Replacements in a nanobody designed against HicA

The target is the HicA protein from Pseudomonadota.

Target sequence: MNGAQRKTLERVLSDPVNGNIVWARIESMLKSAGYRVIEGAGASVTFEFAGRRMTLHRPHPGKEALRYRVLAVREFIETAGIKP

Starting nanobody, numbered sequentially along the chain: QVQLQESGGGLVQPGGSLRLSCSASGSTFSIVLMGWYRQALGKQRELVANITSEGYTRYIDSVKGRFTISRDNAKNMVYLQMNSLKPEDTAVYFCNALVLLKGGRPGIYAYWGQGTQVTVSS

Predicted complex (target, then binder):
């Protein structure tokens, strides 16, 4: 993971929630952190880590993640080994 | 790997204060986030507060204005100052770290301390 990808990770984890992060940067950061990215139909993308999956739709037509995608990614990262 | 040790829990009266400390040891250079979760009897574990390596903080609404998280990067310590404590703050408090691992099994992994009991009661 390079410096820009680490900065993206910290922005995802920080308040206030930044919905203006370009989604491609979040996706690139997750790949570099070892998350598996599985292409779905249309704009669908699935992230897999340690047997857990999260499915989202890539933003279209815009490029920004929007708050709800950032929150979904944050929860997925932060709940590794937590949720029953 | 990272090991976490909590301290500072105890029994306190409503309106009182406690300061929790967490020491991180081991391969601490890969820590990207440290924080506190709590688990009350019969409830699920919930986030309380966390702090990034650059110092950005996050709190759940029920503790905002009463709790302050801080970090000493040189000592790999994180602190939770808990003021104006209420009975509903009674829980086991767990230190947490998110660690970025590279190499053989890359990923962002959560590490946990053993927990420290905080009891707020008359």
């Amino acid at each position: 993971m390079n410096g820009a990808q680490r900065k993206t990770l910290e922005r995802v984890l920080s308040d206030p929630v930044n919905g203006n992060i370009v989604w491609a940067r979040i996706e690139s950061m997750l790949k570099s952190a070892g998350y598996r990215v599985i292409e779905g139909a249309g704009a669908s993308v699935t992230f897999e880590f340690a047997g857990r999956r999260m499915t989202l739709h890539r933003p279209h037509p815009g490029k920004e993640a929007l708050r709800y995608r950032v929150l979904a990614v944050r929860e997925f990262i932060e709940t590794a080994g937590i949720k029953p | 790997q990272v090991q976490l040790q909590e301290s500072g829990g105890g029994l306190v009266q409503p309106g009182g204060s406690l300061r929790l400390s967490c020491s991180a040891s081991g391969s601490t250079f890969s820590i990207v986030l440290m924080g506190w979760y709590r688990q009350a009897l019969g409830k699920q574990r919930e986030l309380v507060a966390n702090i990034t390596s650059e110092g950005y903080t996050r709190y759940i609404d029920s503790v905002k204005g009463r709790f302050t998280i801080s970090r000493d990067n040189a000592k790999n310590m994180v602190y939770l100052q808990m003021n104006s404590l209420k009975p509903e703050d009674t829980a086991v408090y767990f230190c947490n770290a998110l660690v970025l691992l590279k190499g053989g099994r890359p990923g962002i992994y959560a590490y946990w301390g053993q927990g420290t009991q905080v009891t707020v009661s008359s």

No experiment stands behind what follows: the structures and the binding outcomes are all computed predictions.

1. With L98H, the nanobody was predicted to grip HicA better than the starting design did. Leucine at this CDR3 position had simply rested against the target's helical residue E78. Histidine kept that contact and added a hydrogen bond to the backbone of E78. A ring that can both pack and hydrogen-bond probably suited this polar spot better than a hydrocarbon did, and H98 was carried forward.

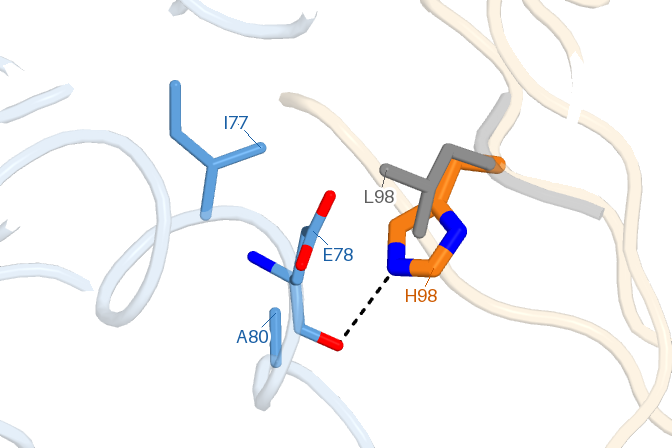
L98H beside target I77, E78 and A80, with the old side chain in gray, the new one in orange and the target's residues in blue. In every panel, a dashed line is a polar contact in that particular model; some don't hold up in repeat predictions, and the text doesn't count them.

2. S30D, applied to the best design so far, yielded a tighter binder in the prediction. The CDR1 serine had made no steady contact, whereas aspartate formed a salt bridge with R6 on a target helix. The binder's S53 also gained a hydrogen bond to R6, and its T52 came against the target's L13. Giving the arginine a complementary charge was the likely benefit, and D30 was kept.

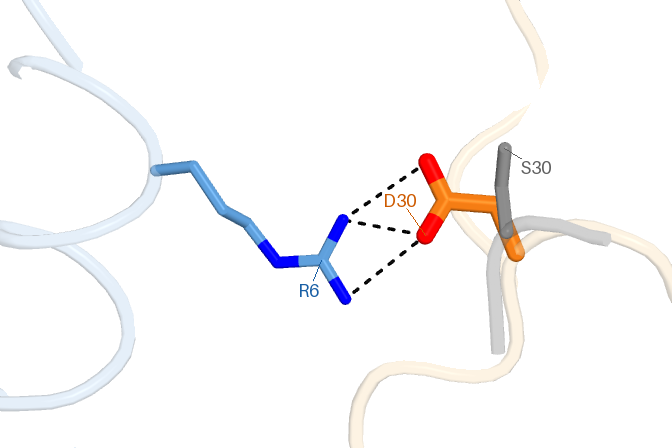
S30D and the target's R6.

3. Engineered into the best design so far, A110K greatly loosened predicted binding. The CDR3 alanine had only grazed target residues A80, G81 and I82. Lysine lay against G81 and hydrogen-bonded to the backbone of E78, and its own main chain bonded to that of I82. Meanwhile, the binder's L33 lost contact with E78. Accommodating the long side chain may have disturbed the fit elsewhere, though the contacts hardly account for so large a loss.

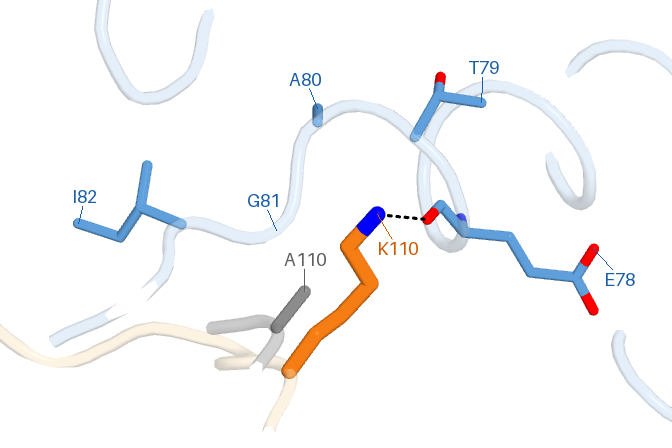
A110K alongside the target's E78 to I82 stretch.

4. With D30K, the modelled grip on the target was far worse. The salt bridge to the target's R6 disappeared, and the lysine made only glancing contact with that arginine. Reversing the charge presumably turned an attraction into a repulsion, which supported the idea that aspartate had helped through its negative charge.

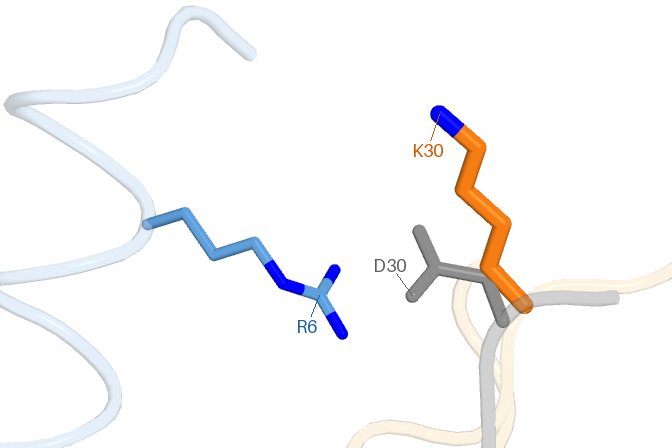
D30K and the target's R6.

5. T52R yielded a binder predicted to be looser than the best design so far. The CDR2 threonine had hydrogen-bonded to E10 and touched L13, both on a target helix. Arginine lay against E10 without forming a salt bridge, and the whole binder shifted. Its L47 now met the target's D15, and its R58 reached P16 and the D15 backbone, but L33 and N50 lost their hold on the target's E78, as E54 did on E10. The site seemed too cramped for arginine, however attractive the charge pairing looked.

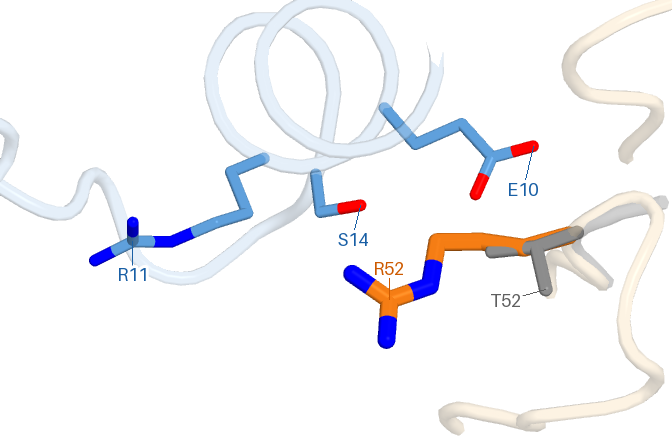
T52R near target E10, R11 and S14, with the old binder laid onto the new pose.

6. Introduced into the best design so far, D30Y loosened computed binding. Tyrosine leaned on the target's R6 but could not supply the salt bridge. The binder's S53 lost its hydrogen bond to R6, and its T52 traded packing against target L13 for packing against E10. An aromatic ring can sit comfortably on an arginine, but here it was apparently no substitute for a carboxylate.

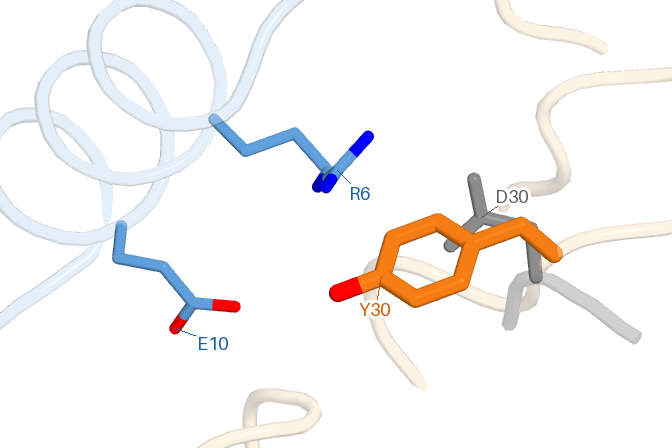
D30Y with the target's R6 and E10.

7. With R58N, the predicted grip was far worse. In CDR2, R58 had formed a salt bridge with the target's E78 while lying against D15 and the like-charged R74. The asparagine mutant could not be placed on the target with confidence, so its contacts could not be read. Being short and neutral, asparagine probably had no way to replace the link to E78.

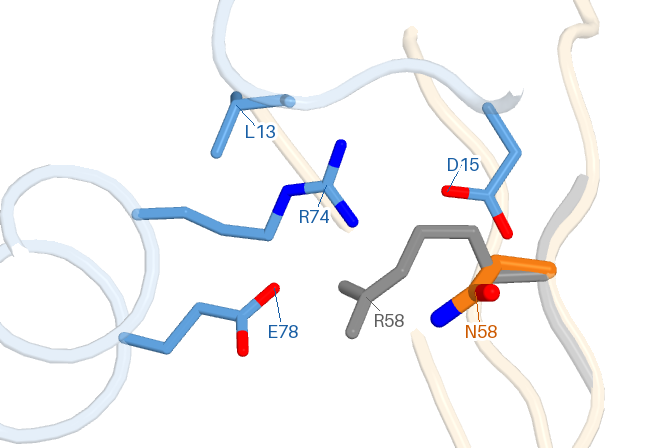
R58N laid onto the earlier design's pose, among target L13, D15, R74 and E78.

8. R58K, applied to the best design so far, yielded a much looser binder in the model. Lysine still touched the target's D15 and stayed close to the positive charge of R74, but the salt bridge to E78 was gone. Charge alone was therefore not enough. The reach and broad hydrogen-bonding head of arginine seemed necessary to engage E78 and offset the cost of sitting beside R74.

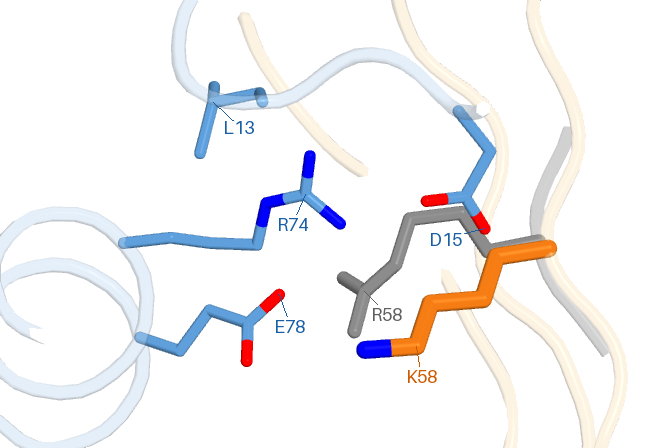
R58K among target L13, D15, R74 and E78.

9. Built into CDR3, I108P sharply loosened predicted binding. Isoleucine had nestled against the target's L9, A33 and I77, a hydrophobic patch assembled from helical residues distant in sequence. Proline retained only I77. New contacts, from binder P106 to target F49 and from the backbone of binder A110 to that of target A80, did not compensate. Proline probably left the patch underfilled and may also have constrained the loop.

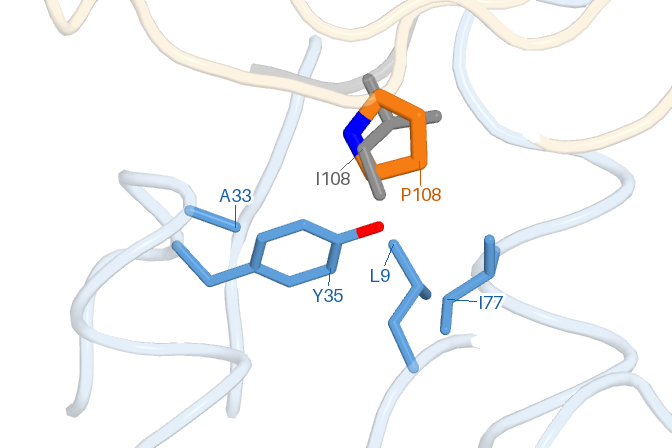
I108P with target L9, A33, Y35 and I77.

10. With E54D, the binder was predicted to grip the target worse. Both acids at this CDR2 position lay against the target's E10, close to its negative charge, and the only gain was a distant contact between binder P106 and target G34. The contacts did not explain the loss. Possibly the shorter aspartate had less freedom to turn its charge away from E10.

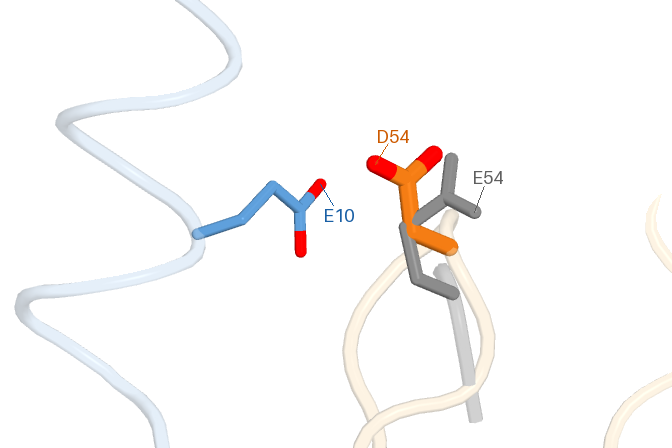
E54D and the target's E10.

11. I108Q yielded a far looser binder in the calculation, with no reliable placement on the target. Glutamine is not much different from isoleucine in size, but it offered a polar amide where the target presented L9, A33 and I77. Taken with the proline mutant, this suggested that the patch needed a side chain both nonpolar and large enough to cover it.

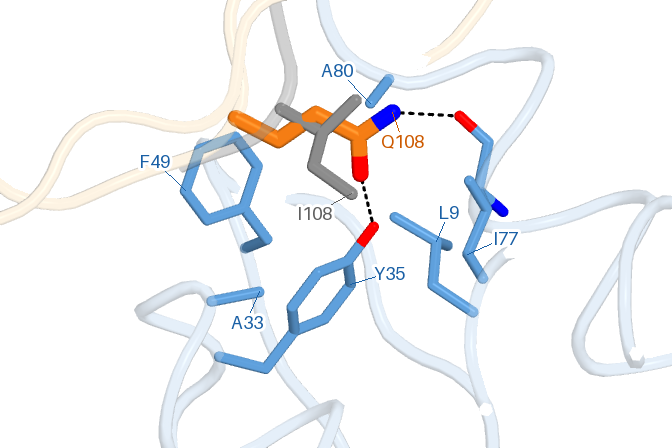
I108Q with target L9, A33, Y35, F49, I77 and A80.

12. Engineered into the best design so far, T52H greatly weakened predicted binding, and the model settled on no trustworthy complex. Threonine had managed both a hydrogen bond to the target's E10 and contact with L13 from a compact side chain. Histidine can hydrogen-bond too, but its rigid ring, like the arginine before it, was probably too bulky to sit against this helix.

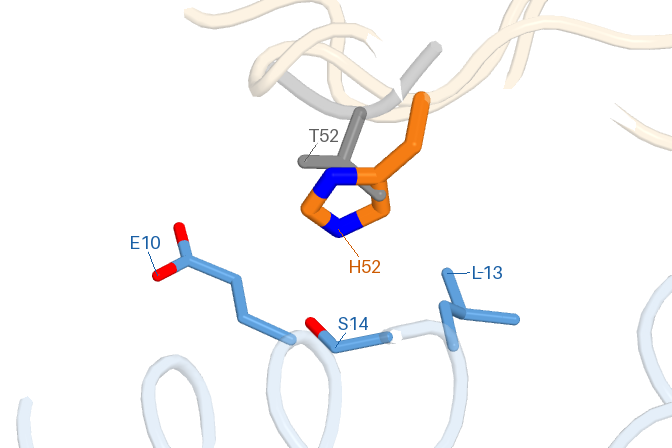
T52H near target E10, L13 and S14.

13. With L33W, the expected grip was far worse. The CDR1 leucine had touched the target's E78, and tryptophan spread further to cover L13 and I77 as well. Binder T52 gained packing against target E10, and binder R105 a salt bridge with target E48, but I108 lost its contact with I77. The indole may have crowded that important isoleucine off part of its patch, so that broader contact came with a poorer fit.

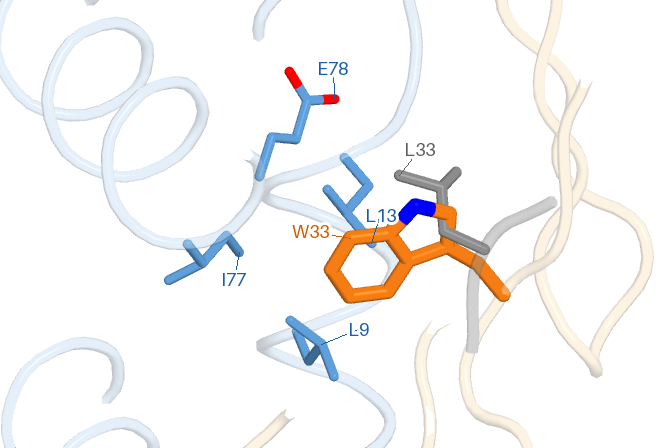
L33W among target L9, L13, I77 and E78.

14. G107R, applied to the best design so far, yielded a binder predicted to be much looser. This CDR3 glycine had made a main-chain hydrogen bond with the backbone of the target's A33, and the arginine mutant had no dependable binding position. Glycine allows close approach and backbone angles that other residues resist, and either property could have been needed for the loop to reach A33.

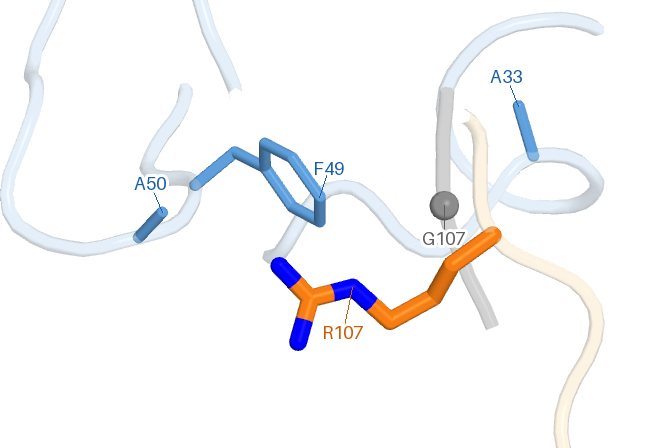
G107R laid onto the earlier design's pose, near target A33, F49 and A50.

15. Engineered into CDR2, Y56S greatly tightened predicted binding. Tyrosine had rested against S14 in a target loop. Serine kept that contact and added a hydrogen bond to the backbone of the neighbouring D15, while the binder's T52 gained packing against target E10. Removing the ring probably let a short hydroxyl reach the main chain of this polar loop. S56 joined D30 and H98 in the best design so far.

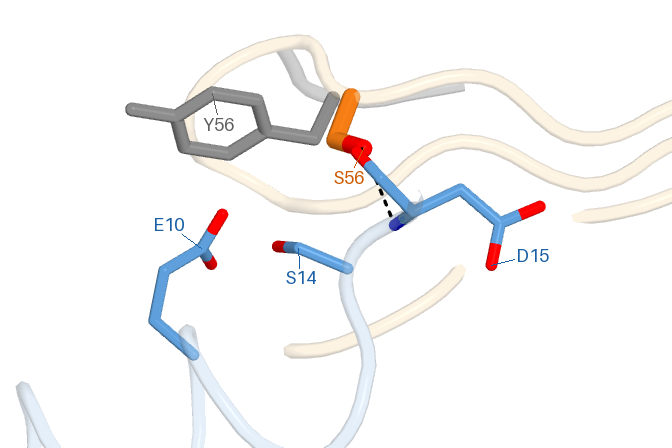
Y56S with target E10, S14 and D15.

16. With A110K, now on the S56 background, the predicted grip was again far worse. Where alanine had only brushed the target's A80 and G81, lysine lay against G81 and made a main-chain bond to I82, and binder Y111 reached target P84. Across the interface, however, binder V32 lost contact with target R6 and L13, and S53 lost its hydrogen bond to R6. In both backgrounds, local gains came with losses elsewhere, suggesting that lysine here upset the seating of the binder.

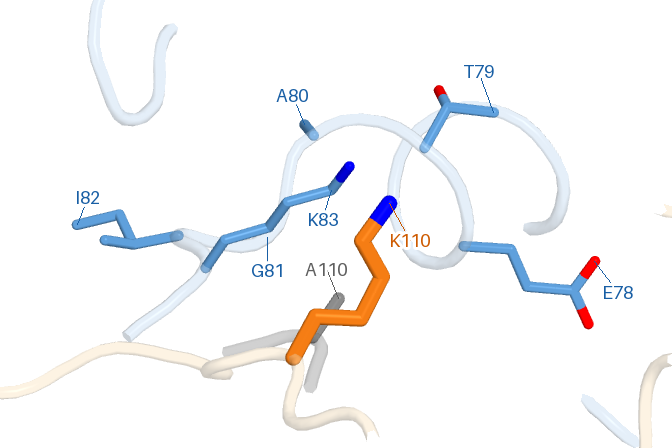
A110K alongside the target's E78 to K83 stretch.

17. R58E yielded a far looser binder in the prediction, and no credible arrangement of the complex emerged. Glutamate might have complemented the target's R74, but it gave up the arginine's salt bridge to E78 and brought a negative charge to a site flanked by E78 and D15. Those two acids seemed to matter more than the neighbouring positive charge.

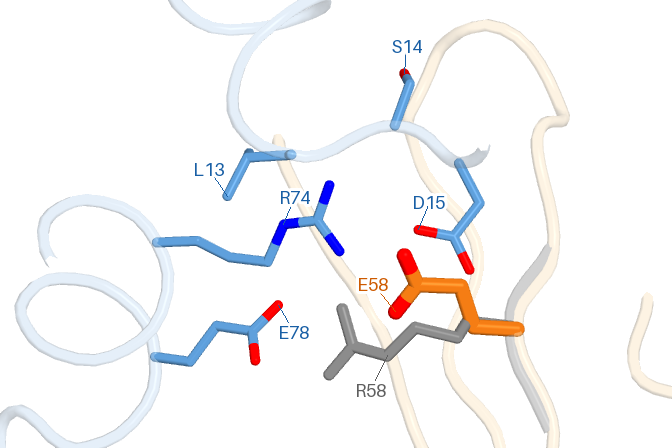
R58E laid onto the earlier design's pose, among target L13, S14, D15, R74 and E78.

18. Placed in the best design so far, R58W severely loosened modelled binding and likewise left the binder's position uncertain. Tryptophan offered bulk, but no charge with which to pair with the target's E78. Asparagine, lysine, glutamate and tryptophan had now all fared far worse than arginine, pointing to that particular salt bridge as an anchor of the interface.

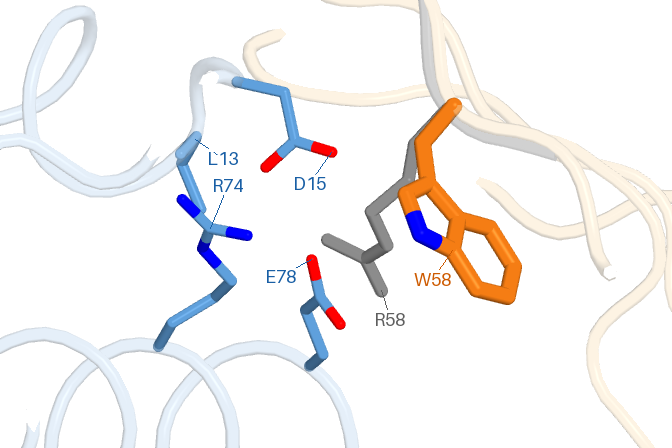
R58W laid onto the earlier design's pose, among target L13, D15, R74 and E78.

19. With E54K, the binder was predicted to grip the target about the same. Lysine lay against the target's E10 as glutamate had, removing the like-charge pairing without forming a salt bridge. The apparent repulsion had perhaps cost little, since a long, flexible side chain can touch E10 while holding its charge away. That would also fit the poorer result with aspartate. E54 was retained.

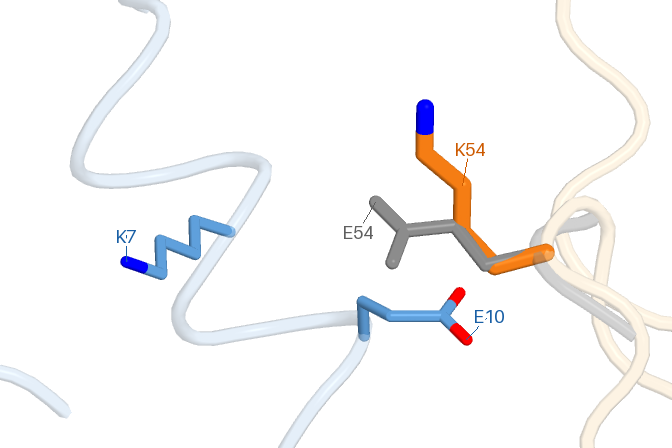
E54K with the target's K7 and E10.

The best design overall was S30D/Y56S/L98H, which was predicted to bind far better than the starting nanobody, with a confidently modelled interface.

Final sequence: QVQLQESGGGLVQPGGSLRLSCSASGSTFDIVLMGWYRQALGKQRELVANITSEGSTRYIDSVKGRFTISRDNAKNMVYLQMNSLKPEDTAVYFCNAHVLLKGGRPGIYAYWGQGTQVTVSS

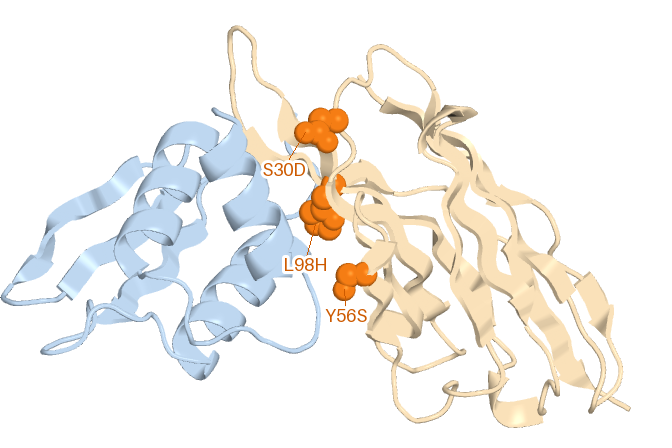
The whole final complex, with the target in pale blue, the binder in pale orange and the side chains that differ from the start as orange spheres.

Against HicA, the predictions favor a hydrophobic anchor supported by precisely placed polar groups. Binder position 108 prefers isoleucine over the target's L9, A33 and I77, with glycine at 107 for the backbone bond to A33. The target's E78 is the polar hub, best served by arginine at binder position 58 for the salt bridge, histidine at 98 for hydrogen bonds to the I77 and E78 backbone, and leucine at 33 for packing. The target's R6 calls for aspartate at binder position 30. A compact threonine at 52 suits target E10 and L13, and a small serine at 56 suits the S14 and D15 loop. Binder V32, N50, S53, L100, P106 and Y109 also contact the target, but they were never varied, so their preferences remain unknown.

The same predictions argue against the bulkier replacements tried at binder positions 33, 52, 107 and 110, even when they add local contacts. They also disfavor proline or a polar residue at 108, a positive or aromatic residue at 30, and every substitute tried for R58, including lysine. Position 54 tolerates either charge on a long side chain, while the shorter aspartate is best avoided.